Designing a nanobody against a Chloroflexota response regulator

The site on this target, a response regulator transcription factor from a Chloroflexota bacterium, posed a problem of mixed chemistry. Its helices, loops and strand placed greasy side chains beside acids, hydroxyls and exposed backbone. A binder had to cover the former without stranding the latter, since burying a polar group with no partner costs energy. All structures and binding effects here were computed, not measured, and may be mistaken.

Target sequence: MAIAPNSVSRNELSGDVITYSGALQPVKALAIVADRRLSAAALSALLLKDPSYRIARREHGGGEVRAMLARERPSVMVLDVRAPALFALIGASAWGMRTLLLLDADDDPSIFADAVNAHPQGYLSRRASRATLEAAIAEVYRSGSYLDPLLMDSVLNAAPALLSVRERQILVRIASGLSTKEVARECAITPKTVANHVNNMVQKLHFRHRGELVLYAAQQGLTTI

Starting nanobody: DVQLVESGGGLVQAGGSLGLSCAASGTIYSNNVMGWYRQAPGKQREMVATSNSVGDTAYADSAKGRFTISRDNAKNTVYLQMNSLKPEDTAVYYCNYFPFLRGGRFPFYWGQGTQVTVSS

Structure prediction before any mutation:
Amino acid sequence: MAIAPNSVSRNELSGDVITYSGALQPVKALAIVADRRLSAAALSALLLKDPSYRIARREHGGGEVRAMLARERPSVMVLDVRAPALFALIGASAWGMRTLLLLDADDDPSIFADAVNAHPQGYLSRRASRATLEAAIAEVYRSGSYLDPLLMDSVLNAAPALLSVRERQILVRIASGLSTKEVARECAITPKTVANHVNNMVQKLHFRHRGELVLYAAQQGLTTI
Amino acid sequence: DVQLVESGGGLVQAGGSLGLSCAASGTIYSNNVMGWYRQAPGKQREMVATSNSVGDTAYADSAKGRFTISRDNAKNTVYLQMNSLKPEDTAVYYCNYFPFLRGGRFPFYWGQGTQVTVSS
């Protein structure tokens, strides 16, 4: 648990220091960023009923949004944008902000490809109830991960978009049981080049090792079964 | 690693019911999605029903109203109650376990599959 904002909770402006033998109750500093005014207002209205949230919101304006985020330093950002260029707001921050990205299950596959490349901590359907939204925010805050089951297939199917055509060609052969040497021969490249591609794929898909990559390929139907 | 133990498949007449279960063991993550996929002969594997660890669910259109997914997080077990079964529900049903990890990792695990056959 992080200590209270400004490192000491009540009376920090007076210079008092509070030592607490138990856990501090965190204030959930939340940013709502939407590229449509009504979306920002609606999300804010739904969440303002919970006094444990402190909400900063912005409906659009990339540079102004980054300045607001740097000033408010929210723990969680709820991001509801239609323009994938704004997924650039997802990413490392000096204070460890986590992102819950809102999407529709029927959004274009290219939107999901852009989303997985931005690596948000959570994915939630825009049609989620207030209770589900609050639970998702809490889960992203607590554990750093949330996946709405309605979005699972779309997120999973977008993962191959992280791979190049050459990487997919290599993956299919590896999943079919070919050795590195055999893959190199069939693809007319060196075994070292195959190994580099495998390492790149493992990194892109955030697997622990090659075995998980092979299992993934088989599950996606990339092998002859 | 994660191991999946499935049970409950079998032969049933149209209009009947079956319950499937799948228990996950091994390296279990608190954030996960479990569920059921099926594959009929000559067809691609398709989602039937899924549930995340906080209780949200998703159903294929063909399953809505007839099938119910539930889970017991303490036992890391997912259930599929299938009612009003039709011959087109005949397939191998696969349990799946997807530990959705920070950073978007995509390893997931499949059970061995259990045959469901619905006779007319």
């Amino acid at each position: 648990m992080a200590i209270a904002p400004n490192s000491v909770s009540r009376n920090e402006l007076s210079g008092d220091v509070i030592t607490y033998s138990g856990a501090l109750q965190p204030v959930k500093a939340l940013a709502i960023v939407a590229d449509r005014r009504l979306s920002a207002a609606a999300l804010s209205a739904l969440l303002l009923k919970d006094p444990s949230y402190r909400i900063a919101r912005r409906e659009h304006g990339g540079g102004e949004v980054r300045a607001m985020l740097a000033r408010e330093r929210p723990s969680v950002m709820v991001l509801d944008v239609r323009a994938p260029a704004l997924f650039a707001l997802i990413g490392a921050s000096a204070w460890g902000m986590r992102t819950l990205l809102l999407l529709d299950a029927d959004d274009d596959p290219s939107i999901f490809a852009d989303a997985v490349n931005a690596h948000p901590q959570g994915y939630l359907s825009r049609r989620a109830s207030r209770a589900t939204l609050e639970a998702a925010i809490a889960e992203v805050y607590r554990s750093g991960s949330y996946l709405d089951p309605l979005l699972m297939d779309s997120v999973l199917n977008a993962a191959p978009a992280l791979l190049s055509v050459r990487e997919r060609q290599i993956l299919v052969r590896i999943a079919s049981g070919l050795s590195t040497k055999e893959v190199a021969r069939e693809c007319a490249i060196t075994p070292k080049t195959v190994a580099n591609h495998v390492n790149n794929m493992v990194q892109k898909l955030h697997f622990r090792h090659r075995g998980e990559l092979v299992l993934y390929a088989a599950q996606q139907g990339l092998t002859t079964i | 690693d994660v191991q999946l133990v499935e049970s409950g498949g079998g032969l049933v007449q149209a209009g009947g019911s079956l319950g499937l279960s799948c228990a996950a063991s091994g390296t279990i993550y608190s954030n996960n999605v479990m569920g059921w996929y099926r594959q009929a002969p000559g067809k691609q594997r398709e989602m039937v029903a899924t549930s995340n660890s906080v209780g949200d669910t998703a159903y294929a259109d063909s399953a809505k109203g007839r099938f119910t997914i539930s889970r017991d997080n303490a036992k890391n077990t997912v259930y599929l109650q299938m009612n009003s079964l039709k011959p087109e529900d005949t397939a191998v049903y696969y349990c799946n376990y997807f530990p959705f990890l920070r950073g978007g990792r995509f390893p997931f695990y499949w059970g061995q599959g259990t045959q469901v056959t619905v006779s007319s």

Residues are numbered sequentially along each chain, not by an antibody scheme. Every swap was in the binder, and each mutant was made from, and compared with, the running best.

1. With F98D and G104Q, computed binding went down sharply. The binder's Phe98, in CDR3, had rested on the target's Leu147 and Met152, while its Gly104 had no lasting contact. The mutant could not be placed reliably. Burying an aspartate against those greasy side chains was a plausible cause, though the two swaps were not tested separately.

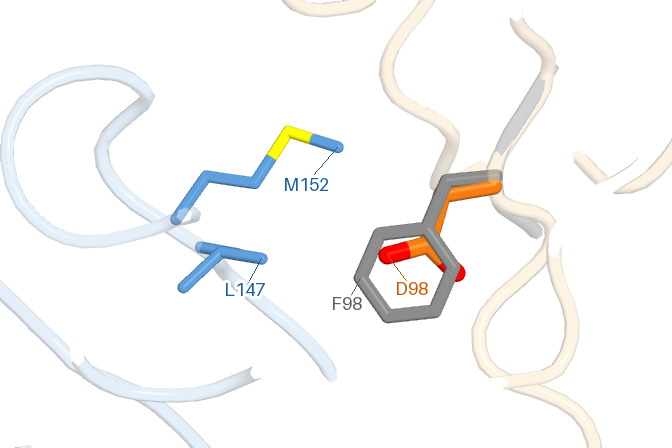
F98D laid onto the earlier pose near target Leu147 and Met152, with the old side chain gray, the new one orange and target residues blue. These views use one predicted model apiece and draw its polar contacts as dashes; only those that persist from model to model count as bonds in the text.

2. F98H with F108I was predicted to be very harmful, and no trustworthy binding position emerged. The binder's Phe108, also in CDR3, had lain against target Leu156 and Gln219, its backbone hydrogen-bonding to the latter. Histidine is smaller and more polar than phenylalanine, and isoleucine lacks a flat face, so either swap may have weakened the nonpolar cover.

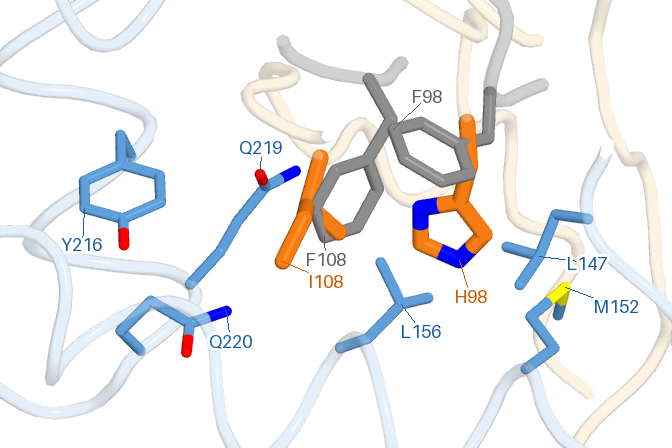
F108I and F98H with target Leu147, Met152, Leu156 and Gln219.

3. Y29N and T50D sent computed binding far down and left the placement uncertain. In CDR1, the binder's Tyr29 had only grazed target Arg208, but Thr50 in CDR2 had sat against target Met152. Suspicion therefore fell on the new charge beside that methionine.

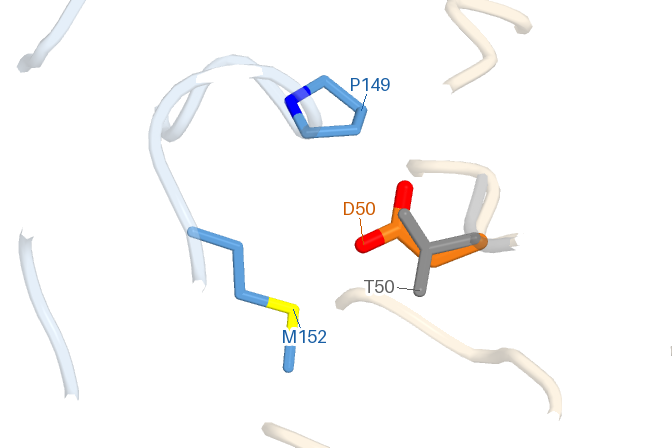
T50D laid onto the earlier pose near target Pro149 and Met152.

4. For N52I with Y109D, the prediction was severe harm, without a dependable model of the complex. The binder's Asn52, in CDR2, had hydrogen-bonded to the backbone of target Leu147 and touched Pro149. An isoleucine side chain cannot make that bond, which may have mattered more than the faint contacts of the binder's Tyr109 in CDR3.

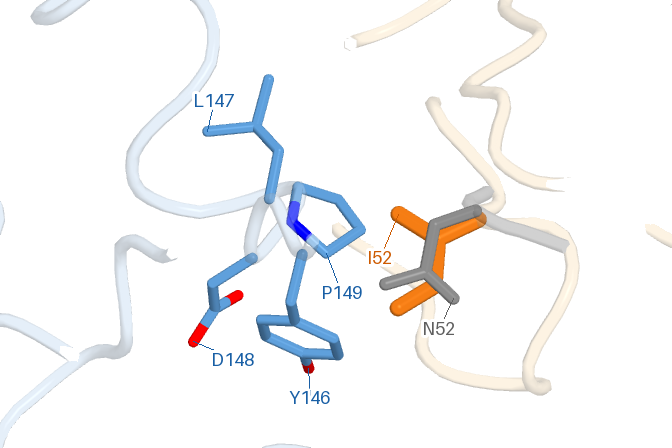
N52I laid onto the earlier pose near target Tyr146, Leu147 and Pro149.

5. Y29E, D56K and Y109I together were predicted to be harmless, with computed binding about level. The binder's Asp56, in CDR2, had hydrogen-bonded to target Tyr146. Lysine bonded to target Thr132 instead and still touched Pro149, so one polar partner apparently replaced another. Binder positions 29 and 109 lost their glancing contacts, suggesting that those had contributed little. The starting design remained the running best.

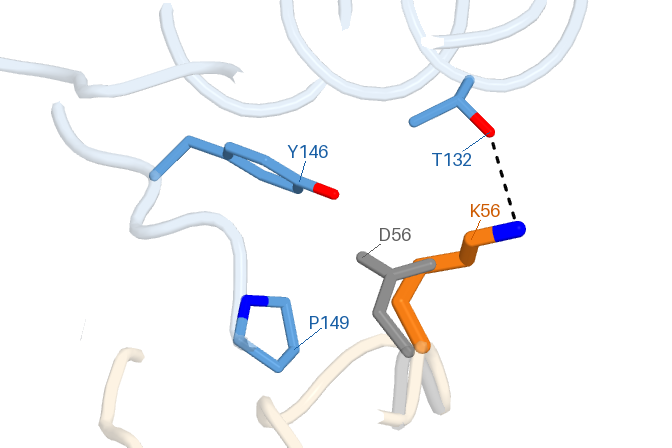
D56K with target Thr132, Tyr146 and Pro149.

6. Computed binding fell steeply with D56F and F108H, and the mutant found no convincing position. Unlike aspartate or lysine, phenylalanine at binder position 56 offered no side-chain hydrogen bond. Histidine also put a more polar ring where the binder had covered target Leu156. Either could have been responsible.

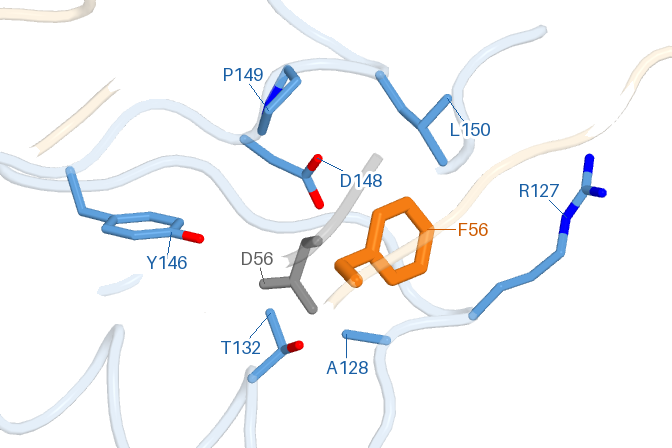
D56F with target Thr132, Tyr146 and Pro149.

7. N31T, T50Q and F98H were predicted to be highly harmful as a set, leaving the complex unresolved. The binder's Asn31, in CDR1, had hydrogen-bonded to target Glu139 and Ser143, which a shorter threonine might not reach. The other swaps put larger or more polar groups beside target Met152, so the blame could not be divided.

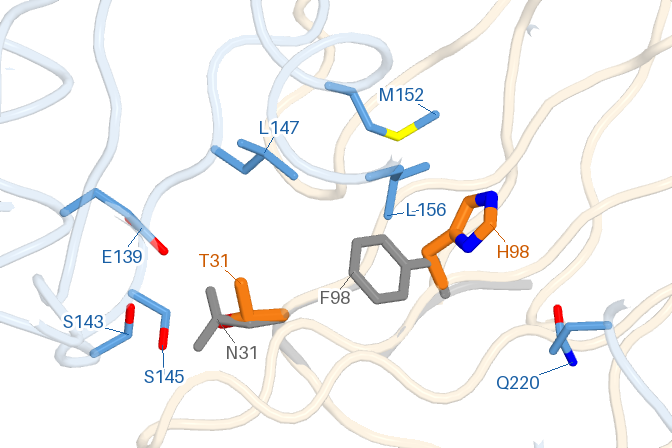
N31T and F98H with target Glu139, Ser143, Leu147 and Met152.

8. With G104S and F108Y, computed binding went up, and this mutant became the running best. The binder shifted on the target. Its Tyr108 still covered target Leu156, but the packing and backbone hydrogen bond moved from Gln219 to Lys204. Binder Phe98 gained target Val155, and binder Val54 gained target Glu139. Since Ser104 made no steady contact, the tyrosine seemed the likelier contributor, although it was never tested alone.

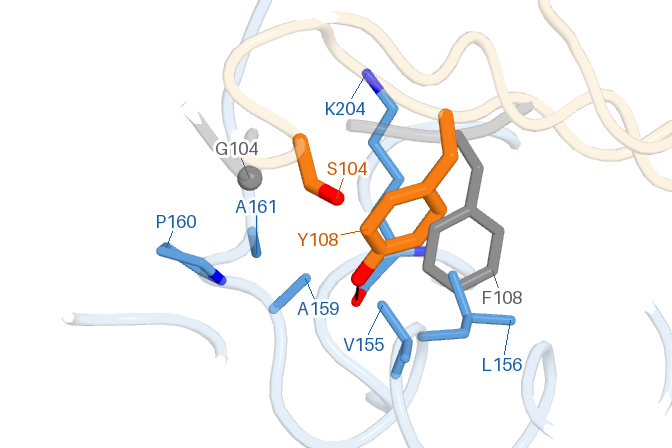
F108Y and G104S, with the old binder laid onto the new pose, near target Val155, Leu156 and Lys204.

9. D56W and R102T drove computed binding far down, with no credible placement. Threonine removed a possible repulsion between the binder's Arg102, in CDR3, and the target's Arg98, which alone might have been favorable. Tryptophan, like phenylalanine earlier, may have been too bulky for the polar spot beside target Tyr146.

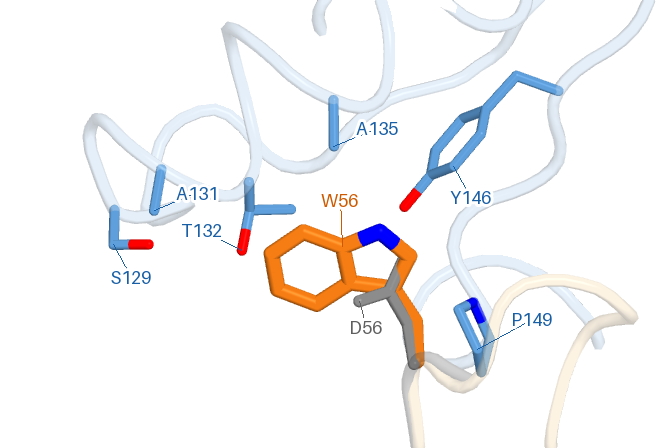
D56W laid onto the earlier pose near target Thr132, Tyr146 and Pro149.

10. The pairing of V54Y and P107W was predicted to be strongly harmful. In CDR2, the binder's Tyr54 gained a hydrogen bond to target Glu139 but lost valine's contact with Tyr146. In CDR3, Trp107 lay on target Phe207, Glu212 and Leu215, whereas proline had touched Leu162 and Ser164. The binder moved, and its Asn52 lost the bond to the backbone of target Leu147. The new contacts apparently did not repay that disruption.

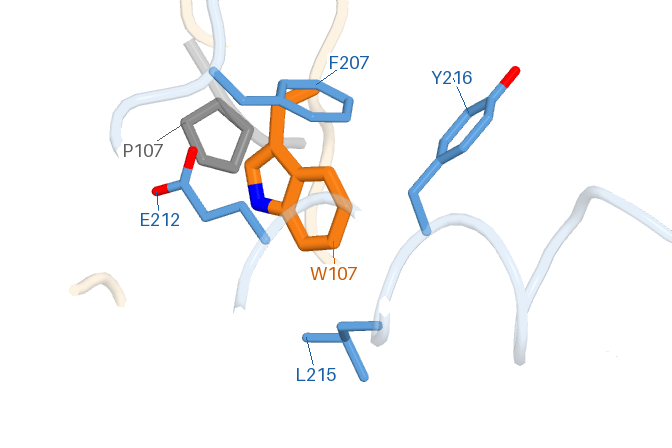
P107W, with the old binder laid onto the new pose, near target Phe207, Glu212 and Leu215.

11. Computed binding went down with V54Y, S104L and Y108M. The binder's Tyr54 again bonded to target Glu139, and its Leu104 reached target Tyr123 and Val155 as the complex rearranged. Binder Met108 touched target Met152 and Leu156 but gave up Lys204. Losing the aromatic ring may have hurt, though with so much gained, the contacts did not clearly explain the decline.

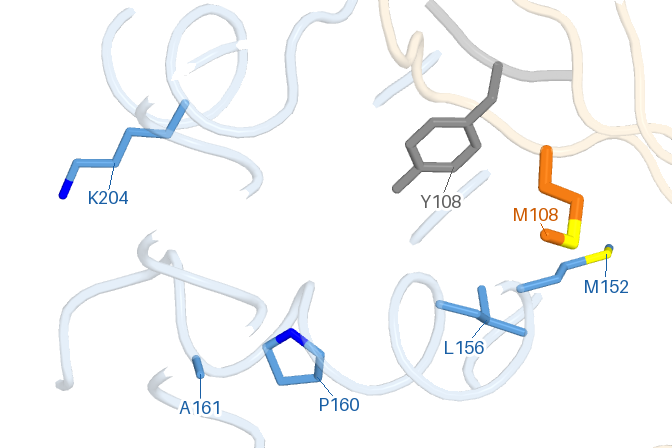
Y108M with target Met152, Leu156 and Lys204.

12. F98M, S104P and F106S brought a large drop in computed binding and a change in position. The binder's Met98 kept target Leu147 and Met152 but lost Val155 and Leu156, suggesting that greasiness could not replace the breadth of a ring. Binder Pro104 picked up target Val116, while Ser106 lost phenylalanine's light touch on target Leu162. Either might also have reshaped CDR3.

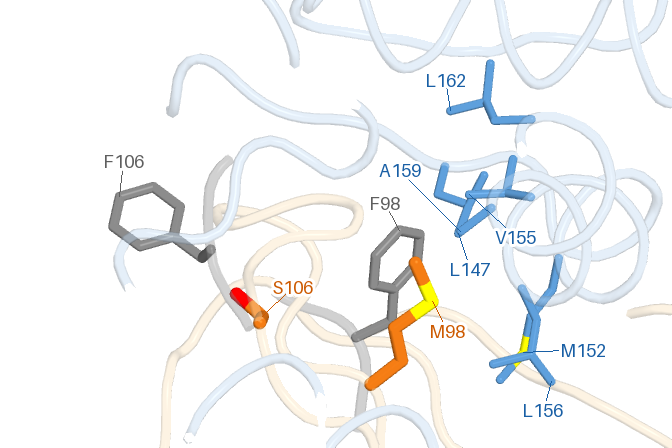
F98M and F106S with target Leu147, Met152, Val155, Leu156 and Leu162.

13. N31E with F100Y was predicted to do great harm. The binder's Glu31 lost asparagine's hydrogen bonds and placed a negative charge near target Glu139, a likely repulsion. In CDR3, Tyr100 bonded to the backbone of target Leu147 but lost phenylalanine's packing on Gln121 and Tyr123 and its backbone bond to Ser145. The binder shifted, and its Thr50 lost a bond to the backbone of target Pro149.

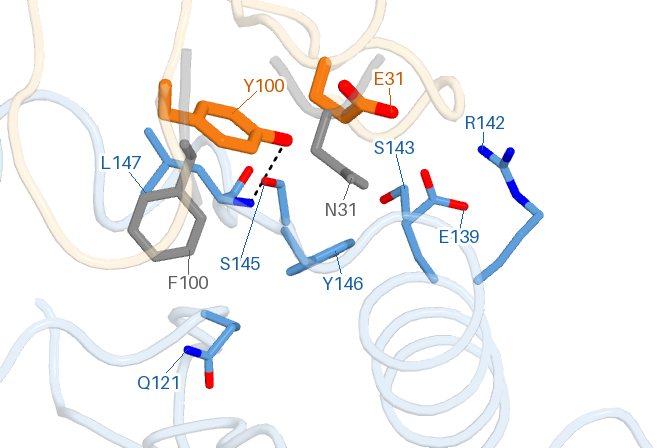
F100Y and N31E with target Gln121, Glu139, Ser143, Ser145 and Leu147.

14. Under F100Y and G103W, computed binding went down heavily. The binder's Tyr100 now bonded to the backbone of target Pro120 and Gln121 but left Leu147 as the binder moved. Its Trp103 found no steady partner, where glycine had brushed target His119 and Pro120. Both Tyr100 mutants thus traded packing for hydrogen bonds, hinting that the hydroxyl displaced the ring, though each carried a second swap.

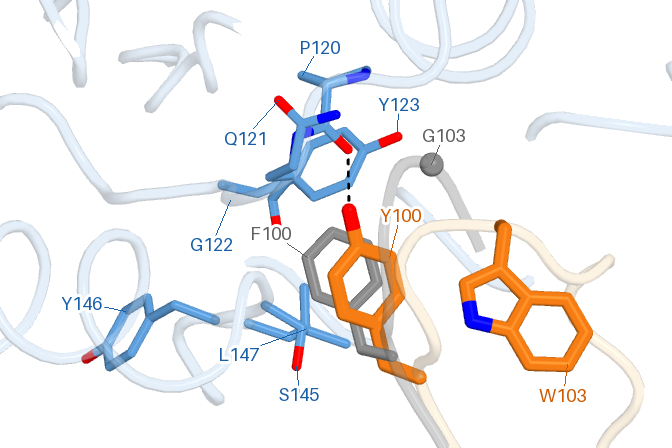
F100Y and G103W with target Pro120, Gln121, Tyr123 and Leu147.

15. P99V, S104G and P107T were together predicted to be helpful, and the mutant became the running best. Binder position 99 had no steady contact before or after, the restored Gly104 skimmed target His119, Pro120 and Gln121, and Thr107 gave up target Leu162 and Ser164. The gains lay elsewhere: binder Phe106 settled on target Val116 and Val155, binder Asn31 bonded to target Ser145, and binder Arg102 no longer sat near target Arg98. Removing two prolines and restoring a glycine perhaps let CDR3 fit better.

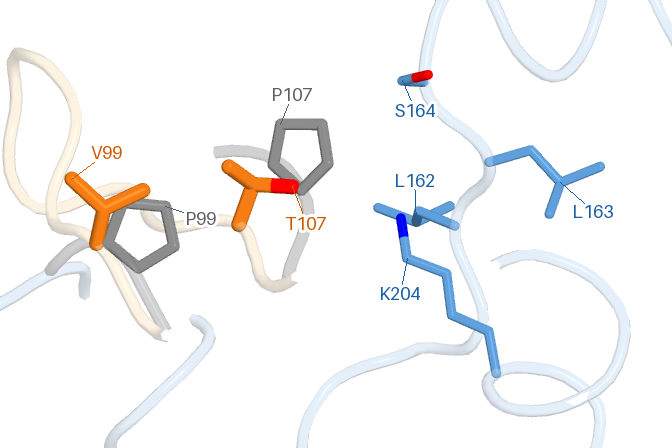
P107T and P99V with target Leu162, Ser164 and Lys204.

That mutant was the best overall, with computed binding far above the starting design's and a confidently modelled interface. It carried P99V, P107T and F108Y, position 104 having returned to glycine.

Final nanobody: DVQLVESGGGLVQAGGSLGLSCAASGTIYSNNVMGWYRQAPGKQREMVATSNSVGDTAYADSAKGRFTISRDNAKNTVYLQMNSLKPEDTAVYYCNYFVFLRGGRFTYYWGQGTQVTVSS

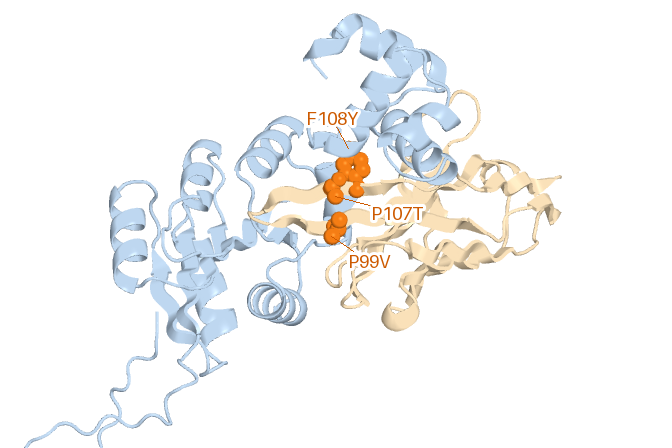
The final complex, with the target pale blue, the binder pale orange and side chains that differ from the start as orange spheres.

Because swaps always came in groups, the lessons were inferences. The predictions favored aromatic cover for the target's greasy surface: binder Phe98 on Leu147, Val155 and Leu156, Phe100 on Tyr123, Tyr146 and Leu147, Phe106 on Val116 and Val155, and Tyr108 on Leu156 and Ala159. Around that core they favored compact polar residues, with binder Asn31 bonding to target Ser143 and Ser145, and binder Thr50 and Asn52 to the backbone of target Pro149 and Leu147, respectively. Binder position 56 accepted either aspartate or lysine, and the preferred CDR3 had glycine at 104 and no proline at 99 or 107.

The predictions argued against an acid at binder position 31, 50 or 98, a non-aromatic residue or histidine at 98 or 108, isoleucine at 52, tyrosine at 100, and large rings at 54, 56, 103 or 107. Extra contacts did not raise computed binding when the established packing and hydrogen bonds were lost along the way.